On the target, a DUF3783 domain-containing protein from unclassified Bacteroides, a tyrosine sits in a loop where a binder can reach its aromatic ring. On either side lie helices rich in charge, with a few greasy side chains between them.

Target sequence: MEEVLLYNLDNEKGNRIKQLCALMKIRFKSVSRVDYLEPIGAIAGIKGVERKNIPFEGQAFTDEMIVFKNFSDKVLEDFLRRYRQSGIEKVALKAGLTPYNIVWNSFQLRDELMREHEEMSKLEK

Starting binder, a minibinder of 89 residues: QEIEELIKRLERLLKKLKEFFPDLPERYREEFKRFIEQASEIIKKLKKGKKPSKEEIEEAEELRRKLLFVLDYLQDKKDEEQKRKKKKR

This is the structural model for those sequences.
Amino acid sequence: MEEVLLYNLDNEKGNRIKQLCALMKIRFKSVSRVDYLEPIGAIAGIKGVERKNIPFEGQAFTDEMIVFKNFSDKVLEDFLRRYRQSGIEKVALKAGLTPYNIVWNSFQLRDELMREHEEMSKLEK
Amino acid sequence: QEIEELIKRLERLLKKLKEFFPDLPERYREEFKRFIEQASEIIKKLKKGKKPSKEEIEEAEELRRKLLFVLDYLQDKKDEEQKRKKKKR
């Protein structure tokens, strides 16, 4: 079933995102900072990806991020369209889970998405 | 079968990119052309080999993931441009 992992969205924006998810029958999970060193596939409950049980302590990133689990291209396109039409403020860091990134931890994914976002932002100059 | 489906998804996204291209502000066109070239090259690689390598599949999936969000980003910027034009007399 479709599910989103929400990072640093325990706020009004995040509540609006959860409401959109509920309307579309999409599950959601807020990711705790103590889990940031776990493989994202384990956080998402993907079979075959096991937790390493390494609790994170220290300074975490504060960037908002949305990770999409088990979305077909069509459902993802529909979700993104409804998001644009809803008036909810944008979350810059978005990614779908793939067979390749499910073994990354949240820091690795965040850093890759930040690099991609900065690359796209340069196009605005 | 999985490779064939990946190719179909990439071809669909490439078609959307090409349809979007005429509506882009000038400042985006060079980089957008790069995305079109990347997608075309990867599709050719996937069709050429009897069995693509793990690296080729990973490259294609990464591009597919990126293109979905690139298209959303560009639509958002197009909508912002249209809002600015409406405020101008």

That tyrosine is the target's Y100. In the starting design, the binder's E58 and E61 packed against it from helix 3. The same helix placed L68 and F69 over the target's L76, while D76 paired with the target's K90. Helix 1 reached the target's E77 through K16, and helix 2 met the target's L123 and E124. All structures and binding outcomes here were computed by a model; none was measured in a laboratory.

## Design 1: Y73->M/D79->N

When Y73->M/D79->N was introduced into the working design, predicted binding to the target was greatly weakened, and the mutations were dropped. Y73, on helix 3, had packed on the target's M120 and hydrogen-bonded to E124; D79 lay near R84. Methionine cannot make that hydrogen bond, which may have contributed. The model gave no trustworthy placement, so the new contacts cannot be read.

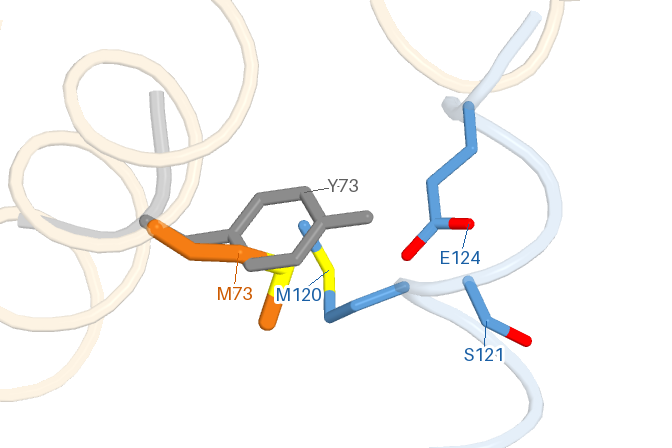
Y73->M in close-up, with the old side chain gray, the new one orange, and the target's M120, S121 and E124 blue. Dashes in these pictures mark polar contacts in a single prediction; the text follows the consensus of the predictions, so the two can differ.

## Design 2: E62->Y

Under E62->Y, the predicted affinity of the binder did not really move, and E62 stayed. This helix 3 glutamate sat near the target's E112 and E116, which carry the same charge. Tyrosine removed that clash of charges and packed on Y100 instead. Both changes look helpful on paper, and the contacts do not explain why nothing was gained.

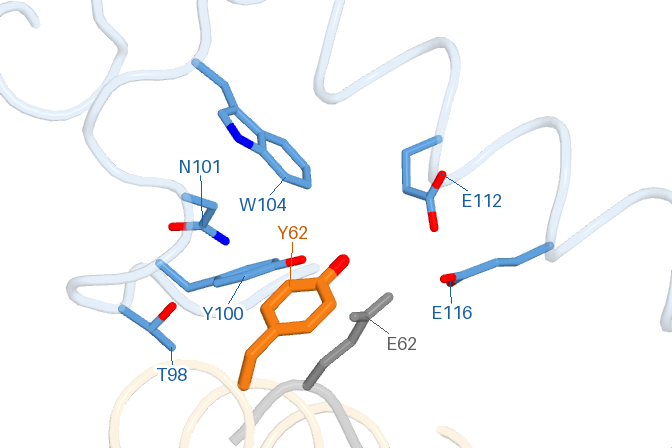
E62->Y in close-up, with the target's T98, Y100, N101, W104, E112 and E116.

## Design 3: R64->M

With R64->M, the predicted affinity of the binder for the target rose, and M64 was carried forward. R64, on helix 3, had formed a salt bridge with the target's D73; M64 only packed on it. The pose shifted, however, and the binder's R9 took over the salt bridge to D73 while P25 packed on M120 and L123. Probably the lost charge pairing was made good from helix 1.

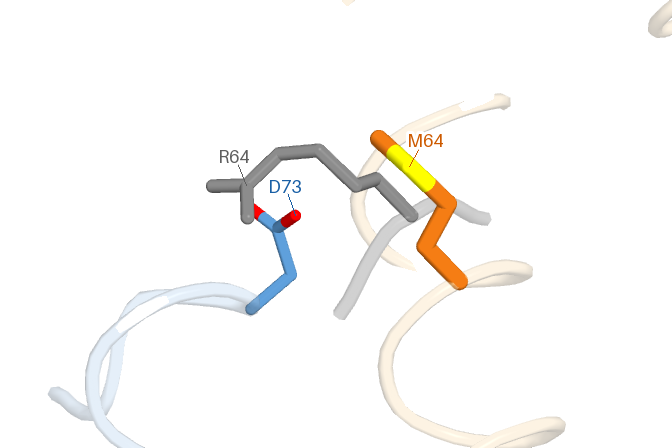
R64->M in close-up beside the target's D73, with the old binder laid onto the new pose.

## Design 4: R27->K

For the R27->K variant, we'd expect binding to be on par with the working design's, so R27 was kept. On helix 2, R27 had paired with the target's E119 but also sat near the like-charged R115. K27 made no lasting contact. Perhaps the attraction and the repulsion had roughly cancelled, leaving little to lose.

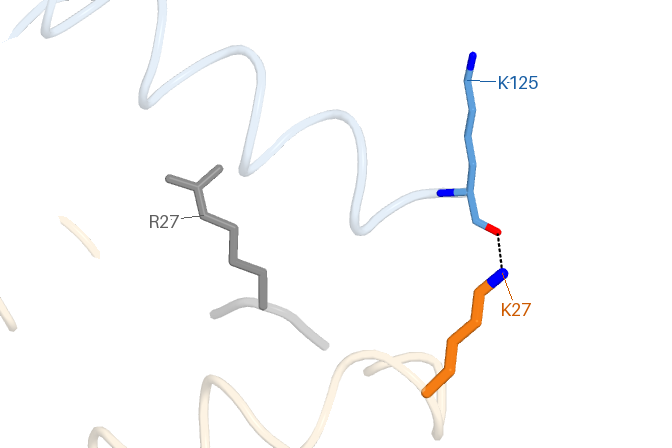
R27->K in close-up near the target's K125, with the old binder laid onto the new pose.

## Design 5: S40->K/D76->E/K77->F

When S40->K/D76->E/K77->F was introduced into the working design, predicted binding weakened, and all three mutations were dropped. S40 touched nothing before or after. On helix 3, D76 had paired with the target's R84 and K90; E76 kept its charge but only packed on K90. F77 gained packing on L123 and E124. The lost salt bridges may have outweighed that gain, though the mutations were not separated.

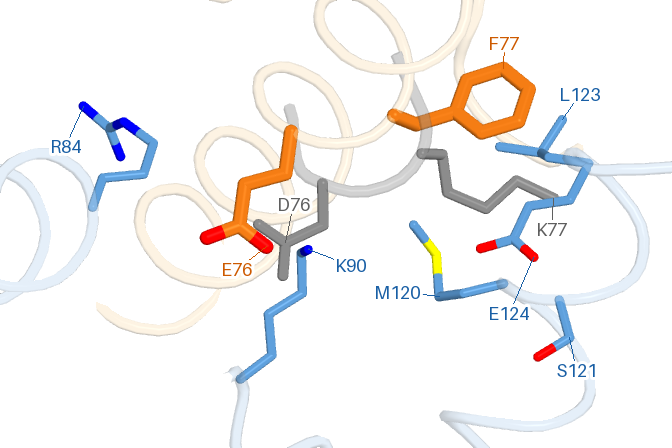
K77->F and D76->E in close-up, with the target's R84, K90, M120, S121, L123 and E124.

## Design 6: D72->I

Under D72->I, the predicted affinity stayed about where it was, and D72 was retained. From helix 3, D72 had packed on the target's L80 and formed salt bridges with R84 and K94. I72 gave up those charge pairs and packed on L76 and K94 in a different pose. Greasy contact may have paid for the lost charge.

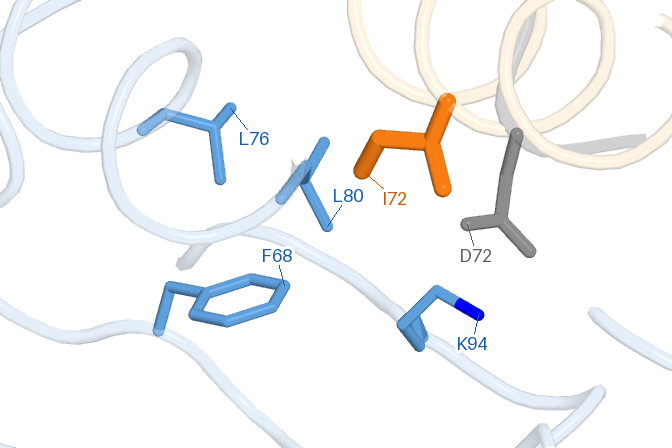
D72->I in close-up, with the target's F68, L76, L80 and K94 and the old binder laid onto the new pose.

## Design 7: L74->T/D79->P

With L74->T/D79->P, the predicted affinity of the binder for the target fell steeply, and the mutations were dropped. Both positions are on helix 3. L74 had packed on the target's M120, and D79 had formed a salt bridge with R84; neither replacement held a steady contact. Proline also fits poorly inside a helix, a likely part of the trouble, but the pair cannot be split.

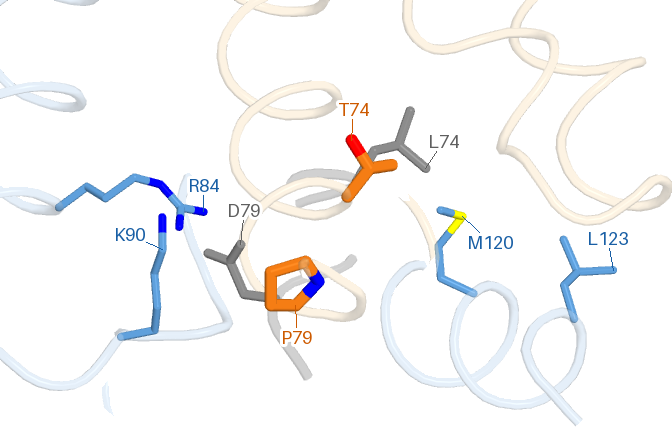
L74->T and D79->P in close-up, with the target's R84, K90, M120 and L123.

## Design 8: D23->S/L68->I/D72->N

For the D23->S/L68->I/D72->N variant, we'd expect binding to be weaker than the working design's, and it was set aside. I68 packed on the target's D73, L76 and E77 just as L68 had. N72 kept a hydrogen bond to R84 but, being uncharged, lost the salt bridges to R84 and K94. Helix 2 also lost contacts, including R27's salt bridge with E119. Any of these may have mattered.

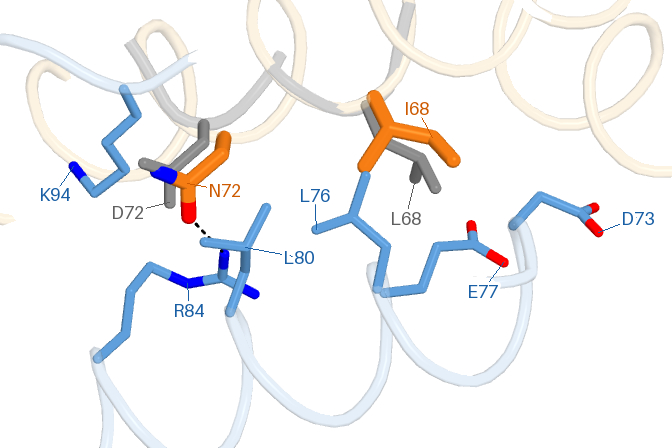
L68->I and D72->N in close-up, with the target's D73, L76, E77, L80, R84 and K94.

## Design 9: I7->L/R12->G/M64->R

When I7->L/R12->G/M64->R was introduced into the working design, predicted binding weakened, and M64 stayed. R64 regained its salt bridge with the target's D73. On helix 1, however, G12 had no side chain with which to hold E77, as R12 had done. That loss is one plausible cause; the return of R64 is another, consistent with Design 3.

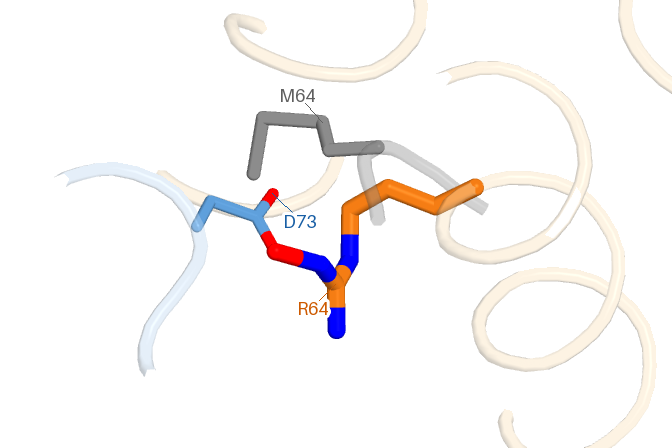
M64->R in close-up beside the target's D73.

## Design 10: Y28->L/E31->H/Q75->E

Under Y28->L/E31->H/Q75->E, the predicted affinity moved upward, and all three mutations were carried forward. On helix 2, L28 packed on the target's M120 and L123, where Y28 had touched only M120, and H31 reached L123, where E31 had touched nothing. On helix 3, E75 still packed on R84. The fuller cover over L123 may explain the gain, but no single mutation can claim it.

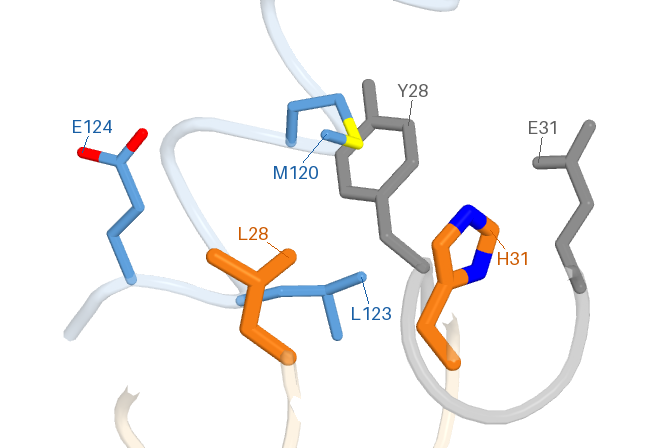
Y28->L and E31->H in close-up, with the target's M120, L123 and E124 and the old binder laid onto the new pose.

## Design 11: R27->D/L28->Q/D76->N

With R27->D/L28->Q/D76->N, the predicted affinity of the binder for the target fell, and the mutations were dropped. D27 still packed on the target's L123, but Q28 lost M120, and N76 lost the salt bridges to R84 and K90. An uncharged side chain suits that basic pair less well, a likely contributor among three changes.

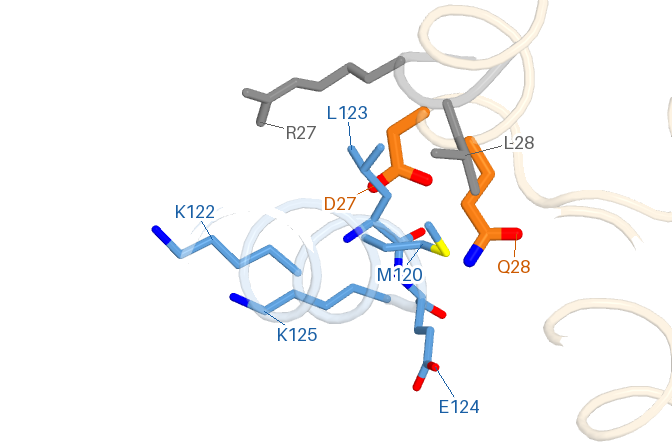
L28->Q and R27->D in close-up, with the target's M120, K122, L123, E124 and K125.

## Design 12: L28->Y/E75->V

For the L28->Y/E75->V variant, we'd expect binding to be on par with the working design's, which kept L28 and E75. Y28 packed on the target's L123 but not M120, while V75 still packed on R84. R27 gained a hydrogen bond to the backbone of L123, which may have offset the lost contact.

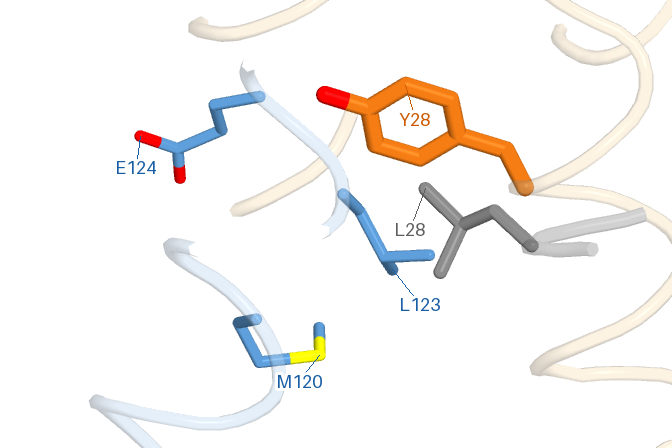
L28->Y in close-up, with the target's M120, L123 and E124.

## Design 13: L28->N/E75->L

When L28->N/E75->L was introduced into the working design, predicted binding weakened, and neither mutation was kept. N28 packed on the target's L123 and hydrogen-bonded to its backbone, but lost M120. L75 still packed on R84. Small, polar asparagine probably covers this greasy patch less well than leucine, though the change at 75 clouds the comparison.

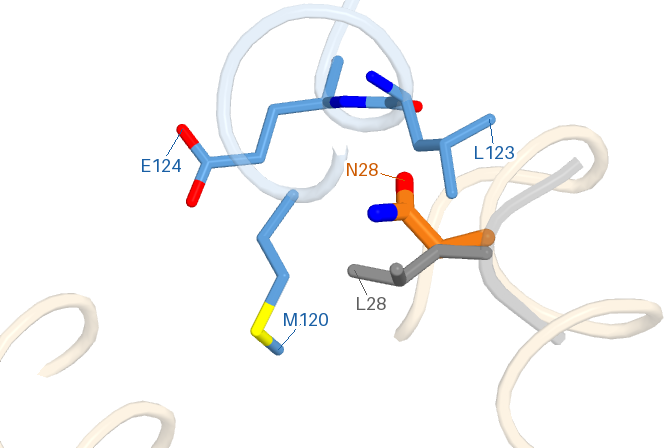
L28->N in close-up, with the target's M120, L123 and E124.

## Design 14: L68->F/E75->T

Under L68->F/E75->T, the predicted affinity hardly moved, and the working design stood. F68 packed on the same target residues as L68: D73, L76 and E77. T75 kept its contact with R84. Around them, E58 and E61 gained P99, while M64 lost D73. These gains and losses may have balanced.

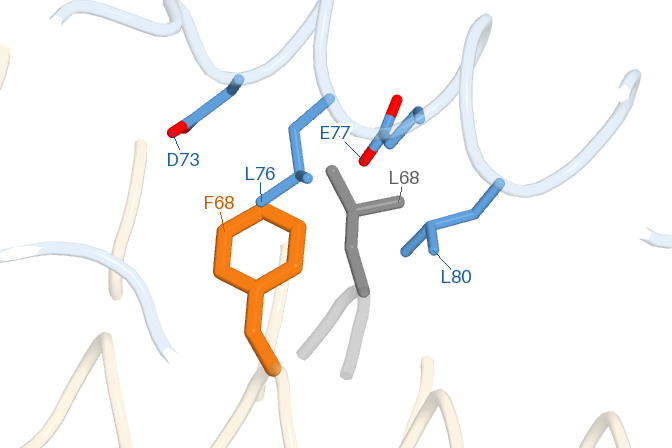
L68->F in close-up, with the target's D73, L76, E77 and L80.

## Design 15: R27->W/D72->Y

With R27->W/D72->Y, the predicted affinity of the binder for the target fell sharply, and the mutations were dropped. R27 had packed on the target's L123, and D72 had paired with R84 and K94. Neither aromatic replacement carries a charge for that basic pair, which may have hurt. With no dependable pose, the contacts cannot settle the cause.

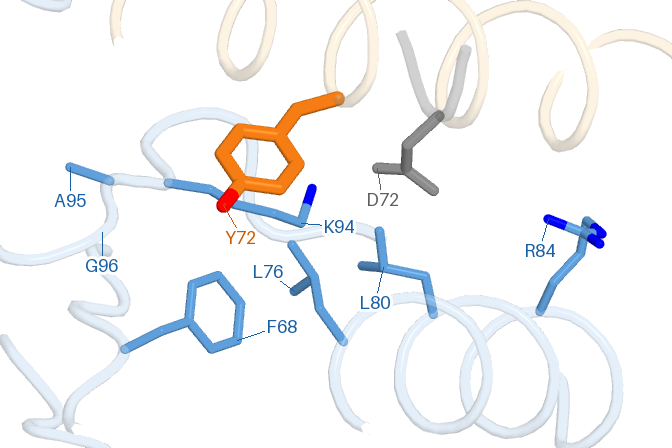
D72->Y in close-up, with the target's F68, L76, L80, R84, K94, A95 and G96.

## Design 16: L28->Y/F69->N

For the L28->Y/F69->N variant, we'd expect binding to be stronger than the working design's, and both mutations were carried forward. On helix 3, F69 had packed on the target's F68, L76, K94 and A95; N69 instead hydrogen-bonded to the backbone of K94. Y28 packed on L123. Since Y28 had made no clear difference alongside V75, N69 is the likelier source of the gain, but it was never tried alone.

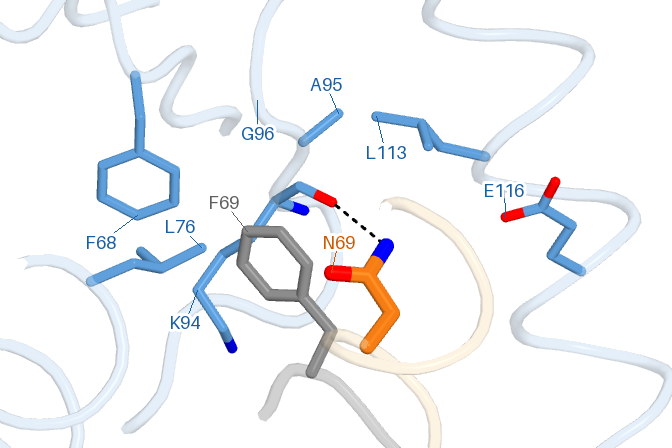
F69->N in close-up, with the target's F68, L76, K94, A95, G96, L113 and E116.

## The final design

This last variant was the best overall, with predicted binding far stronger than the starting design's. It differs from the start by E31->H, R64->M, F69->N and Q75->E; position 28 is tyrosine again.

Final binder sequence: QEIEELIKRLERLLKKLKEFFPDLPERYREHFKRFIEQASEIIKKLKKGKKPSKEEIEEAEELMRKLLNVLDYLEDKKDEEQKRKKKKR

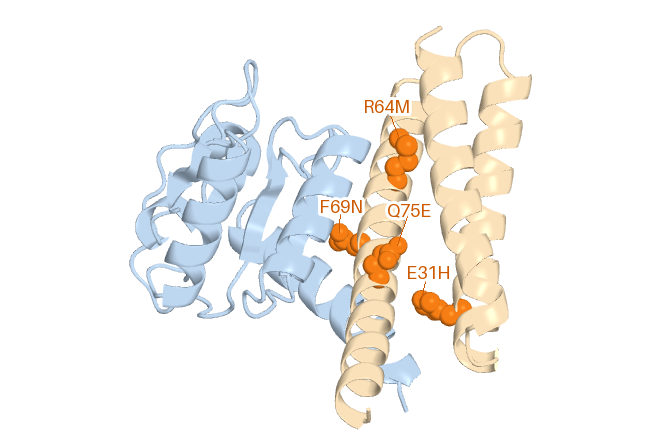
The whole final complex, target pale blue and binder pale orange, with the side chains that differ from the start as orange spheres.

## What this target wants from a binder

The predictions favor basic side chains on helix 1: R9 for the target's D73, and R12 and K16 for E77. At 64, methionine is the best-supported choice, since it improved the prediction on its own.

On helix 2, the target's M120 and L123 favor leucine or tyrosine at 28; asparagine and glutamine appeared only in weaker sets. Histidine at 31 came in with a stronger set. R27 can become lysine at little predicted cost, but aspartate and tryptophan there belonged to losing combinations.

On helix 3, L68 covers L76, and phenylalanine seems tolerable there. Asparagine at 69 looks promising for the backbone of K94. Acids at 72 and 76 suit the basic R84 and K90, although isoleucine at 72 held level. Position 75 accepted several side chains without losing R84. Y73, L74 and D79 are best left alone: changes there came only in pairs that fell badly, so the blame within each pair remains open.